Side-chain changes in a nanobody designed against coactosin-like protein

Target, coactosin-like protein (possibly one domain of it): MATKIDKEACRAAYNLVRDDGSAVIWVTFKYDGSTIVPGEQGAEYQDFIQECTDDVRLFAFVRFTTGDAMSKRSKFALITWIGENVSGLQRAKTGTDKTLVKEVVQVPSASADDETCDAESPSLFRAHL

Starting design, a 125-residue nanobody: EVQLLESGGGLVQPGGSLRLSCAASGRAPSISMMGWFRQAPGKGREFVATIRTSDGSTYYGDSVKGRFTISRDNSKNTAYLQMNSLRAEDTAVYYCAAQYAYTKGYRDPLMYAYWGQGTQVTVSS

Here is the predicted structure of the unmutated complex.
């Protein structure tokens, strides 16, 4: 049962988050059967945290704005969320499927920030903001 | 890549009707939100209507609710905006917009990745 990814749709969703002029600061990539597709997107970090429940697995691309009012900068993270109730088989599969998402999320190597979050608490992202 | 092409704009008298079409080429089955915005001279871009393709849910701007109806023909990858009871204040360039991901922020034009070129609607006696 090979996992596939809708590269065109996922890349478009990624590009919107990557665009500093867009209001979109996060997008999830979710399983639709054996295919990874775009899920939800938003402009509010709290709405992303609500997607990260104990019984889901997803990937997310998130933009963080840092700096002061005169010199704002964007940083990006690719997040793998695996809920506490996700089976061991699905957990292992999600880890290997991350490679497919990395083909879509193309961050320059000098500025790449690739964190894997295994059942990670949403509070870690709140502290970062 | 999705490309959007609007049609159906024109000149109409107050109280009249028009039907706008937006044909999506490429990955139309993957589109999650498809809708319309409008921009009158000297004004910002105003949300008109959008449809969520997964369940057919429709959403309308307050100024058009009850007069406009959005629908979609999945077999033709086309969205329609039926505009009834047109008024002078409906005069604007109407833009089709689309996005692959779902969003609660569907009223914000910055939440949409793809845009058509626009079609002029003029309501004048």
């Amino acid at each position: 049962m090979a996992t596939k990814i809708d590269k065109e749709a996922c890349r478009a969703a990624y590009n919107l988050v990557r665009d500093d002029g867009s209001a979109v600061i996060w997008v999830t990539f979710k399983y639709d059967g054996s295919t990874i597709v775009p899920g939800e997107q938003g402009a509010e970090y709290q709405d992303f945290i609500q997607e990260c429940t104990d019984d889901v697995r997803l990937f997310a691309f998130v933009r963080f704005t840092t700096g002061d009012a005169m010199s704002k900068r964007s940083k990006f993270a690719l997040i793998t969320w695996i809920g506490e109730n996700v089976s061991g088989l699905q957990r292992a599969k999600t880890g290997t499927d991350k490679t497919l998402v990395k083909e879509v999320v193309q961050v320059p190597s000098a500025s790449a920030d690739d964190e894997t979050c295994d059942a990670e608490s949403p509070s870690l992202f709140r502290a970062h903001l | 890549e999705v490309q959007l092409l609007e049609s159906g704009g024109g000149l109409v008298q107050p109280g009249g009707s028009l039907r706008l079409s937006c044909a999506a080429s490429g990955r139309a089955p993957s589109i999650s939100m498809m809708g319309w915005f409008r921009q009158a001279p000297g004004k910002g871009r105003e949300f008109v209507a959008t449809i969520r393709t997964s369940d057919g849910s429709t959403y309308y701007g307050d100024s058009v609710k009850g007069r406009f109806t959005i629908s979609r023909d999945n077999s033709k990858n086309t969205a329609y905006l039926q505009m009834n009871s047109l008024r002078a204040e409906d005069t604007a360039v109407y833009y089709c917009a689309a996005q692959y991901a779902y969003t609660k922020g569907y009223r914000d034009p910055l939440m949409y990745a793809y845009w058509g070129q626009g079609t002029q609607v003029t309501v004048s006696s």

The site on the target combined a helix carrying Glu8, Ala9, Ala12 and Leu16, a strand running from Pro38 to Gly42, and loop residues Asp6, Ala23, Val24 and Ala43. The nanobody's CDR3 lay along the strand and reached both the helix and the Ala23 loop. Its CDR1 met the target's Asp6 and Glu8, and Arg52 in CDR2 formed a salt bridge with the target's Glu40.

All structures and binding changes here came from computation on predicted interfaces, and none was measured. Numbering is sequential along each chain and follows no antibody scheme. Every change was in the nanobody, and each trial was built on and compared with the working design, meaning the best one up to that point.

1. The first trial changed Arg27 to Phe, Tyr100 to Ile and Ala101 to Val. Arg27, in CDR1, had formed salt bridges with the target's Asp6 and Glu8. In CDR3, Tyr100 had rested on the target's Ala9, Ala12 and Pro38, and Ala101 on its Gln41. The variant was predicted to bind much worse and could not be placed reliably on the target. It had given up a positive charge and an aromatic ring and added a branch near the strand, so the cost could not be assigned to any one change.

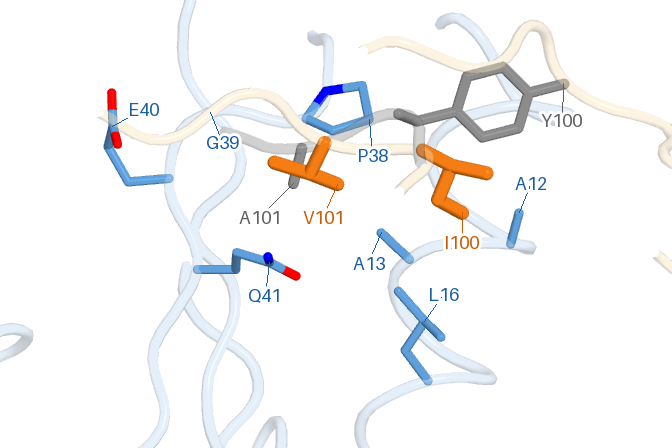
Ala101 to Val and Tyr100 to Ile beside the target's Ala12 and Pro38 to Gln41, with old side chains gray, new ones orange and target residues blue. The close-ups each come from a single predicted structure, whose polar contacts are dashed; the text follows the consensus of the predictions, so the two can differ.

2. This trial changed Asp108 to Lys, Tyr112 to Thr and Tyr114 to Trp, all in CDR3. Asp108 had grazed the target's Ala23, Tyr112 had made no lasting contact, and Tyr114 had leaned on the target's Ala12. The predicted consequence was greatly weakened binding, with no dependable pose. A larger ring may have crowded the helix, or the other changes may have disturbed the shape of CDR3.

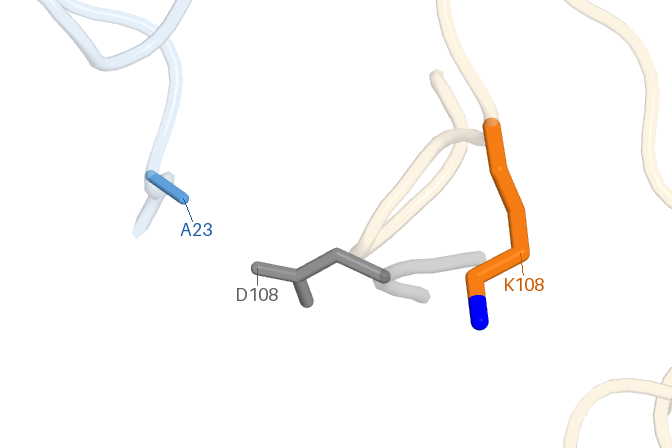
Asp108 to Lys near the target's Ala23, with the variant laid onto the earlier design's pose.

3. Gln99 to Ala, Ala101 to Pro and Leu110 to Val came together. Gln99 had hydrogen-bonded to the target's Gln41, both it and Ala101 had packed against that residue, and Leu110 had sat on the target's Ala23. In the model this was a strongly affinity-reducing set, and the binding geometry was uncertain. Proline restricts the backbone, which could matter right beside the nanobody's Tyr102, whose main chain paired with the target strand. That change was not tested alone, however.

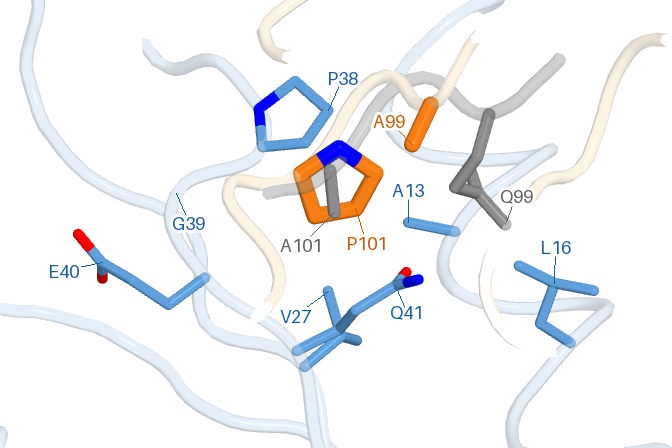
Ala101 to Pro and Gln99 to Ala beside the target's Leu16, Val27 and Pro38 to Gln41.

4. Leu110 to His was paired with Tyr114 to Gln. The old side chains had covered the target's Ala23 and Ala12, respectively. The variant was predicted to bind worse, and no trustworthy pose emerged. Both replacements were more polar, and an alanine side chain offers nothing to hydrogen-bond with, but it was unclear which change mattered.

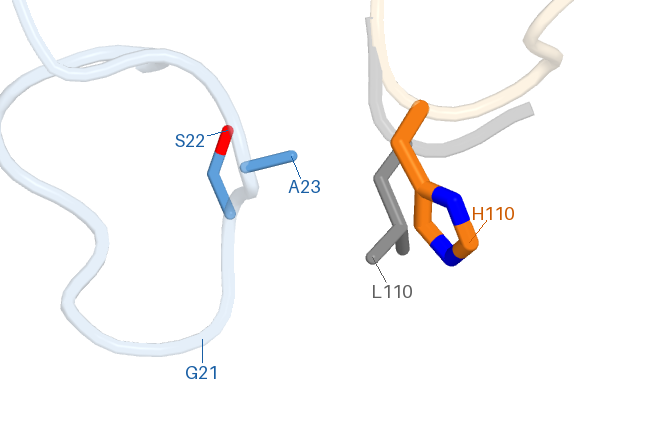
Leu110 to His next to the target's Gly21, Ser22 and Ala23.

5. Ser30 to Thr was a single change in CDR1, where the serine had hydrogen-bonded to the target's Asp6. The computed result was weakened binding. Threonine kept that hydrogen bond, so the contacts did not explain the loss. Its extra methyl group may have been awkward for the local loop shape.

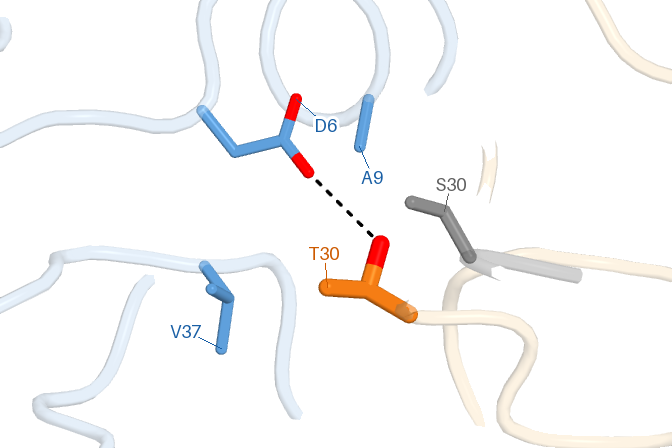
Ser30 to Thr with the target's Asp6, Ala9 and Val37.

6. Thr103 to Asp altered a CDR3 residue that had packed against the target's Gln41. This was predicted to be a strongly affinity-reducing change, and the model no longer settled on a pose. Aspartate lacks threonine's methyl group and hydroxyl, and it would have brought a negative charge near the target's Glu40. Either poorer packing or repulsion could have been responsible.

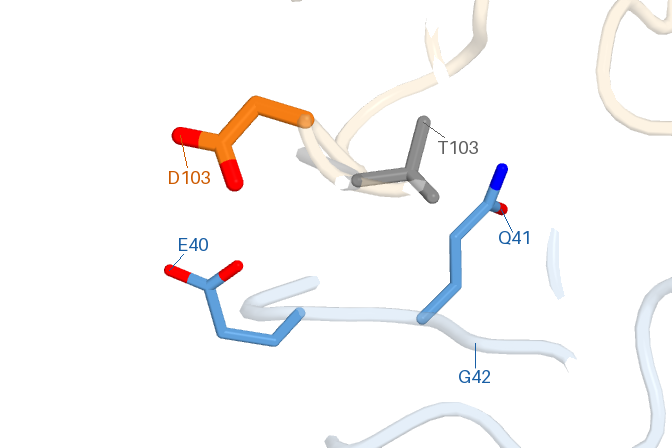
Thr103 to Asp beside the target's Glu40, Gln41 and Gly42, with the variant laid onto the earlier design's pose.

7. Leu110 to Gly removed the CDR3 side chain that had rested on the target's Ala23. The variant was predicted to bind better and became the working design. Glycine only brushed the target's Val24, so no new packing accounted for the gain. The leucine contact was evidently dispensable, and removing it may have let the loop settle more comfortably.

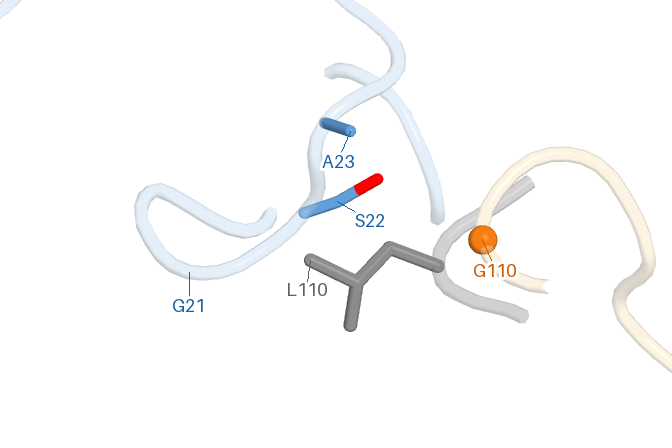
Leu110 to Gly next to the target's Gly21, Ser22 and Ala23.

8. Arg27 to Ile replaced the CDR1 residue that had packed on the target's Glu8 and formed salt bridges with both Glu8 and Asp6. The modelled consequence was weakened binding. Isoleucine made only glancing contact with those acids. The likely reason was that a shorter, uncharged side chain could neither reach them well nor complement their charge.

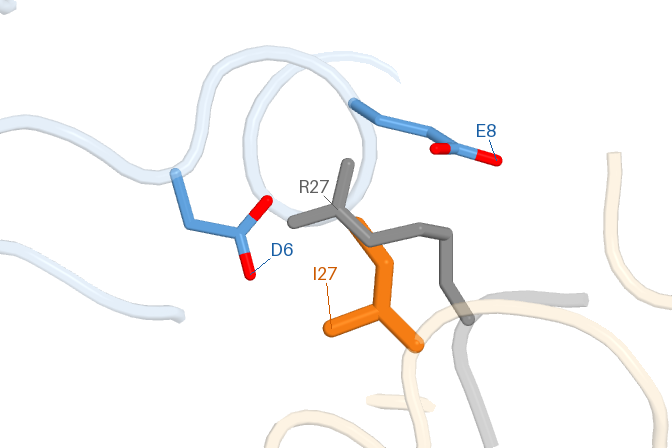
Arg27 to Ile facing the target's Asp6 and Glu8.

9. This trial combined Arg27 to Lys, Lys104 to Gly and Ala113 to Thr. Arg27 had paired with the target's Asp6 and Glu8. In CDR3, Lys104 had hydrogen-bonded to the target's Gln50, and Ala113 had lightly touched its Leu16. The set was computed to reduce affinity sharply and gave no reliable complex. Lysine kept the charge at position 27, though it cannot spread hydrogen bonds as arginine does. With a CDR3 contact removed at the same time, the trial did not show whether lysine alone would have served.

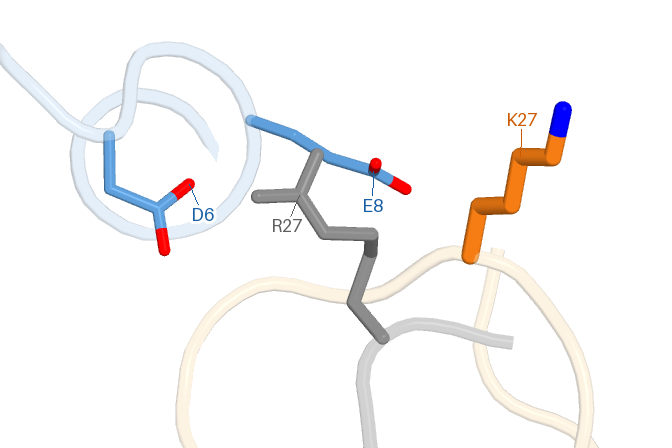
Arg27 to Lys facing the target's Asp6 and Glu8, with the variant laid onto the earlier design's pose.

10. Tyr100 to Ile was now tried by itself. The tyrosine had spanned the target's Ala9 and Ala12 on the helix and Pro38 on the strand. The variant was predicted to bind much worse. Isoleucine packed on the target's Ala12 and Ala13 and no longer reached Ala9 or Pro38. The nanobody's Arg27 also lost its packing and salt bridge with the target's Glu8, and its Gln99 lost the hydrogen bond to Gln41. The broad ring therefore seemed to position neighboring parts of the interface, and its loss could have been enough to explain trial 1.

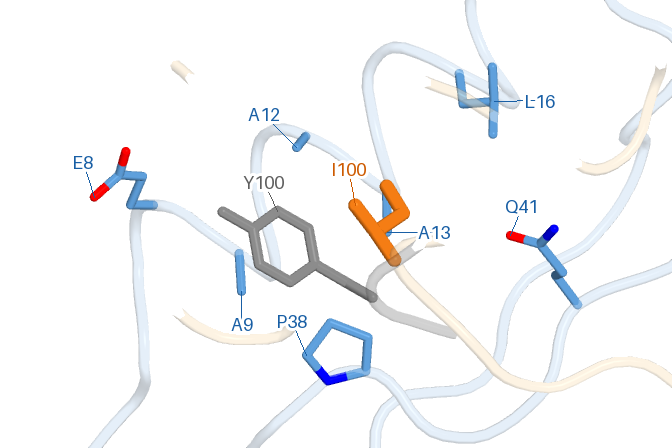
Tyr100 to Ile among the target's Ala9, Ala12, Ala13 and Pro38.

11. Met34 to Thr changed a CDR1 residue that had made no regular contact with the target. The predicted consequence was preserved binding, and the change was not carried forward. Threonine also stayed clear of the target, which probably explained the indifference, although it said little about the stability of the nanobody itself.

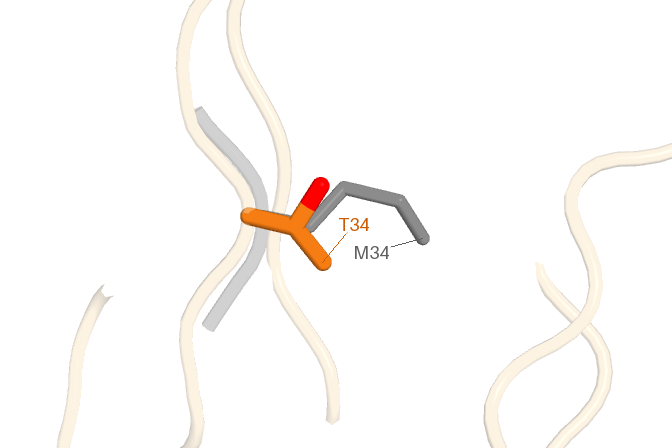
Met34 to Thr, with no target residue close enough to be drawn.

12. Tyr102 to Leu and Met111 to Phe were made together in CDR3. Tyr102 had formed main-chain hydrogen bonds with the backbone of the target's Gly39 and Gln41. Met111 had nestled against the target's Ala23, Val24 and Ala43, with a backbone hydrogen bond to Gln41. The pair was predicted to be strongly affinity-reducing, and its placement on the target was uncertain. Leucine could in principle make the same main-chain bonds, so suspicion fell on side-chain fit, either the ring lost at 102 or the ring added at 111.

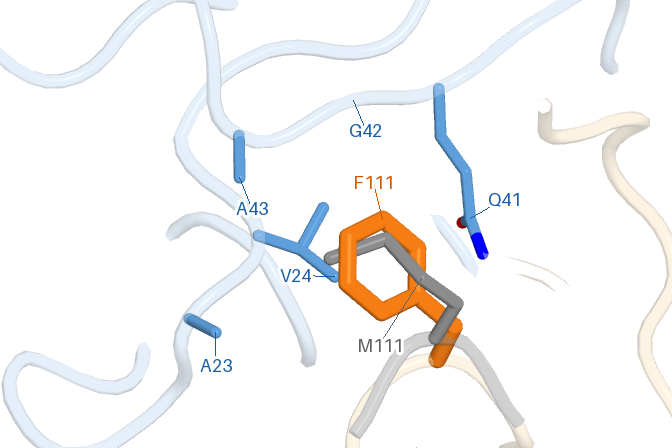
Met111 to Phe among the target's Ala23, Val24, Gln41, Gly42 and Ala43.

13. Ala101 to Thr enlarged a small CDR3 residue that had lain against the target's Glu40 and Gln41. The variant was predicted to bind far worse. Yet threonine touched more of the target, packing on Val27 and on Pro38 through Gln41 and hydrogen-bonding to Gln41. Those extra contacts may have reflected crowding where the two backbones ran close together. Valine and proline had also appeared here in poorly scoring variants, which fitted a tight space, though only threonine was tested alone.

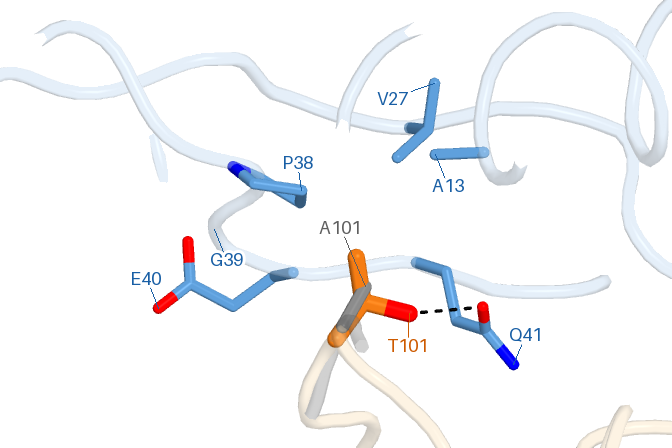
Ala101 to Thr against the target's Val27 and Pro38 to Gln41.

14. This trial changed Tyr102 to Lys, Thr103 to Ile and Tyr114 to Arg. Tyr102 had paired with the target's backbone at Gly39 and Gln41. Thr103 had packed on the target's Gln41 and hydrogen-bonded to its backbone, while Tyr114 had just skimmed the target's Ala12. The computed outcome was greatly weakened binding, without a credible pose. Isoleucine has no hydroxyl, and neither it nor aspartate in trial 6 preserved threonine's mix of a small nonpolar face and a hydrogen-bond donor. The tyrosine replacements could equally have contributed.

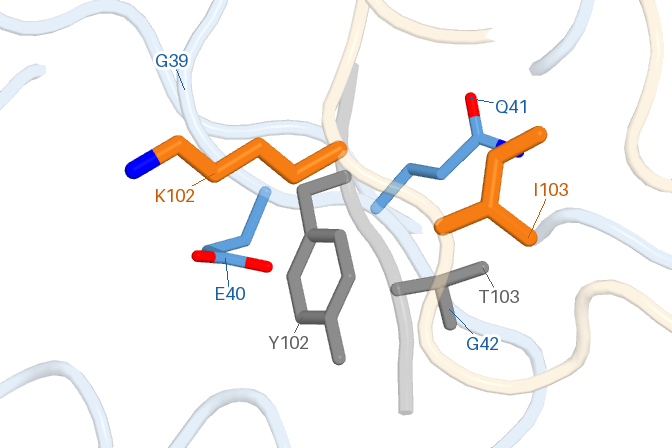
Tyr102 to Lys and Thr103 to Ile along the target's Gly39 to Gly42.

15. Met111 to Tyr was made on its own, at the residue that had packed on the target's Ala23, Val24 and Ala43 and made a backbone hydrogen bond to its Gln41. It was modelled as a strongly affinity-reducing change, and the variant could not be positioned with confidence. Together with phenylalanine in trial 12, this suggested that the small nonpolar patch suited a slim, flexible chain better than a rigid ring.

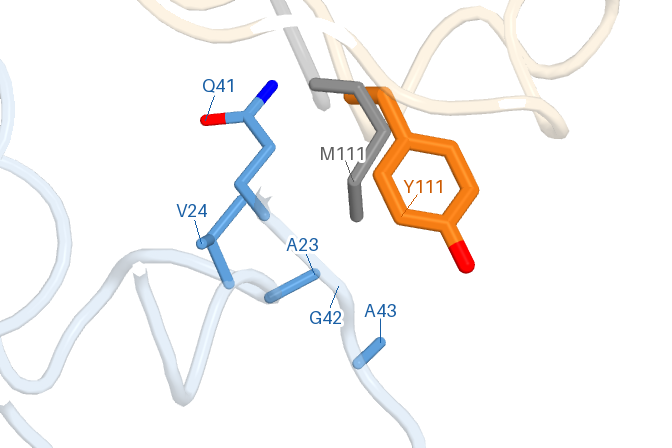
Met111 to Tyr among the target's Ala23, Val24, Gln41, Gly42 and Ala43.

16. Pro29 to Asp in CDR1 was combined with Gly105 to Asp and Gly110 to Glu in CDR3. Pro29 and Gly105 had made no consistent contact, and Gly110 had only brushed the target's Val24. The variant was predicted to bind better, and all three changes entered the working design. Asp29 stayed off the target, Glu110 packed on the target's Ala23, and the nanobody's unchanged Lys104 gained packing and a salt bridge with the target's Asp47. Asp105 also sat near Asp47, a like-charge pairing that would normally be unfavorable. The new contacts may have outweighed it, but no single change could be credited.

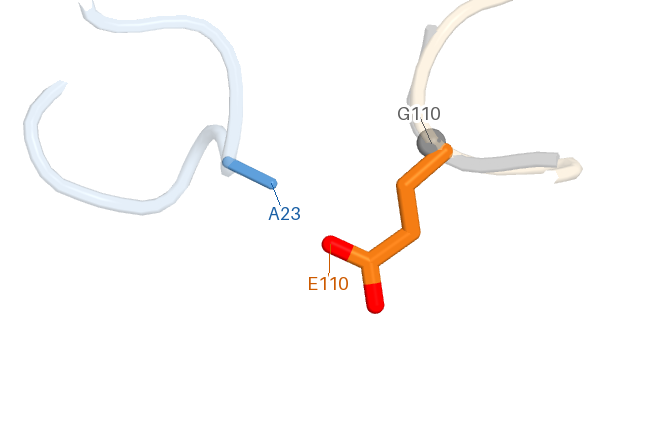
Gly110 to Glu beside the target's Ala23.

17. Met33 to Leu was paired with Gln99 to Val. Met33, in CDR1, had no persistent target contact, and Gln99 in CDR3 had packed against the target's Gln41. The predicted consequence was strengthened binding, and both changes were kept. Leu33 remained off the target and Val99 only grazed the target's Gln41, while the nanobody's Tyr102 regained packing on the target's Glu40. The benefit may have been indirect, through better support for CDR3, and could have come from either change.

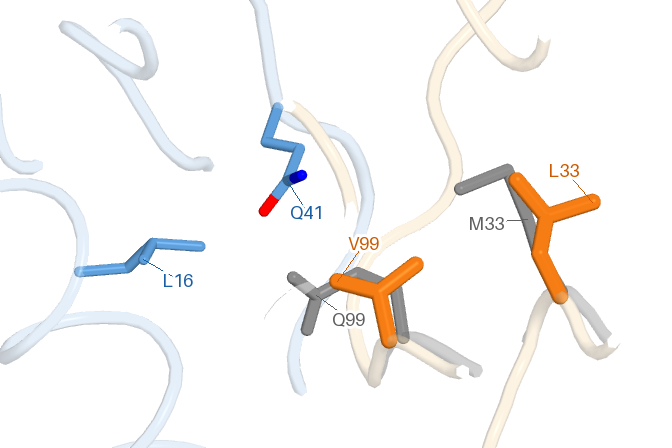
Gln99 to Val and Met33 to Leu, shown with the target's Leu16 and Gln41.

The design from trial 17 was the best overall. It was predicted to bind far better than the start, with a confidently modelled interface, and differed by Pro29 to Asp, Met33 to Leu, Gln99 to Val, Gly105 to Asp and Leu110 to Glu (by way of Gly).

Final design: EVQLLESGGGLVQPGGSLRLSCAASGRADSISLMGWFRQAPGKGREFVATIRTSDGSTYYGDSVKGRFTISRDNSKNTAYLQMNSLRAEDTAVYYCAAVYAYTKDYRDPEMYAYWGQGTQVTVSS

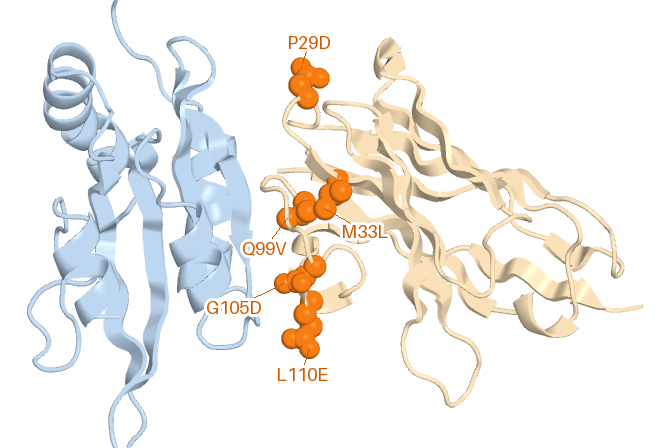
The whole final complex, with the target pale blue, the nanobody pale orange and side chains that differ from the start as orange spheres.

For this target, the predictions favored an intact CDR3 core. Tyr100 supplied a broad ring across the target's Ala9, Ala12 and Pro38, and Ala101 stayed small against the strand. Tyr102 paired with the backbone of the target's Gly39 and Gln41, Thr103 offered a compact polar side chain to Gln41, and Met111 laid a flexible nonpolar chain on the target's Ala23 and Val24.

Around that core, they favored partners for the target's acids: Arg27 for Asp6 and Glu8, Ser30 for Asp6 and, less directly supported, Lys104 for Asp47. Gains came from variants altering peripheral positions, with 110 accepting both Gly and Glu. The changes to avoid, on these predictions, were branched replacements at nanobody positions 30, 100 and 101, an uncharged residue such as Ile at 27, an acid at 103 and an aromatic ring at 111.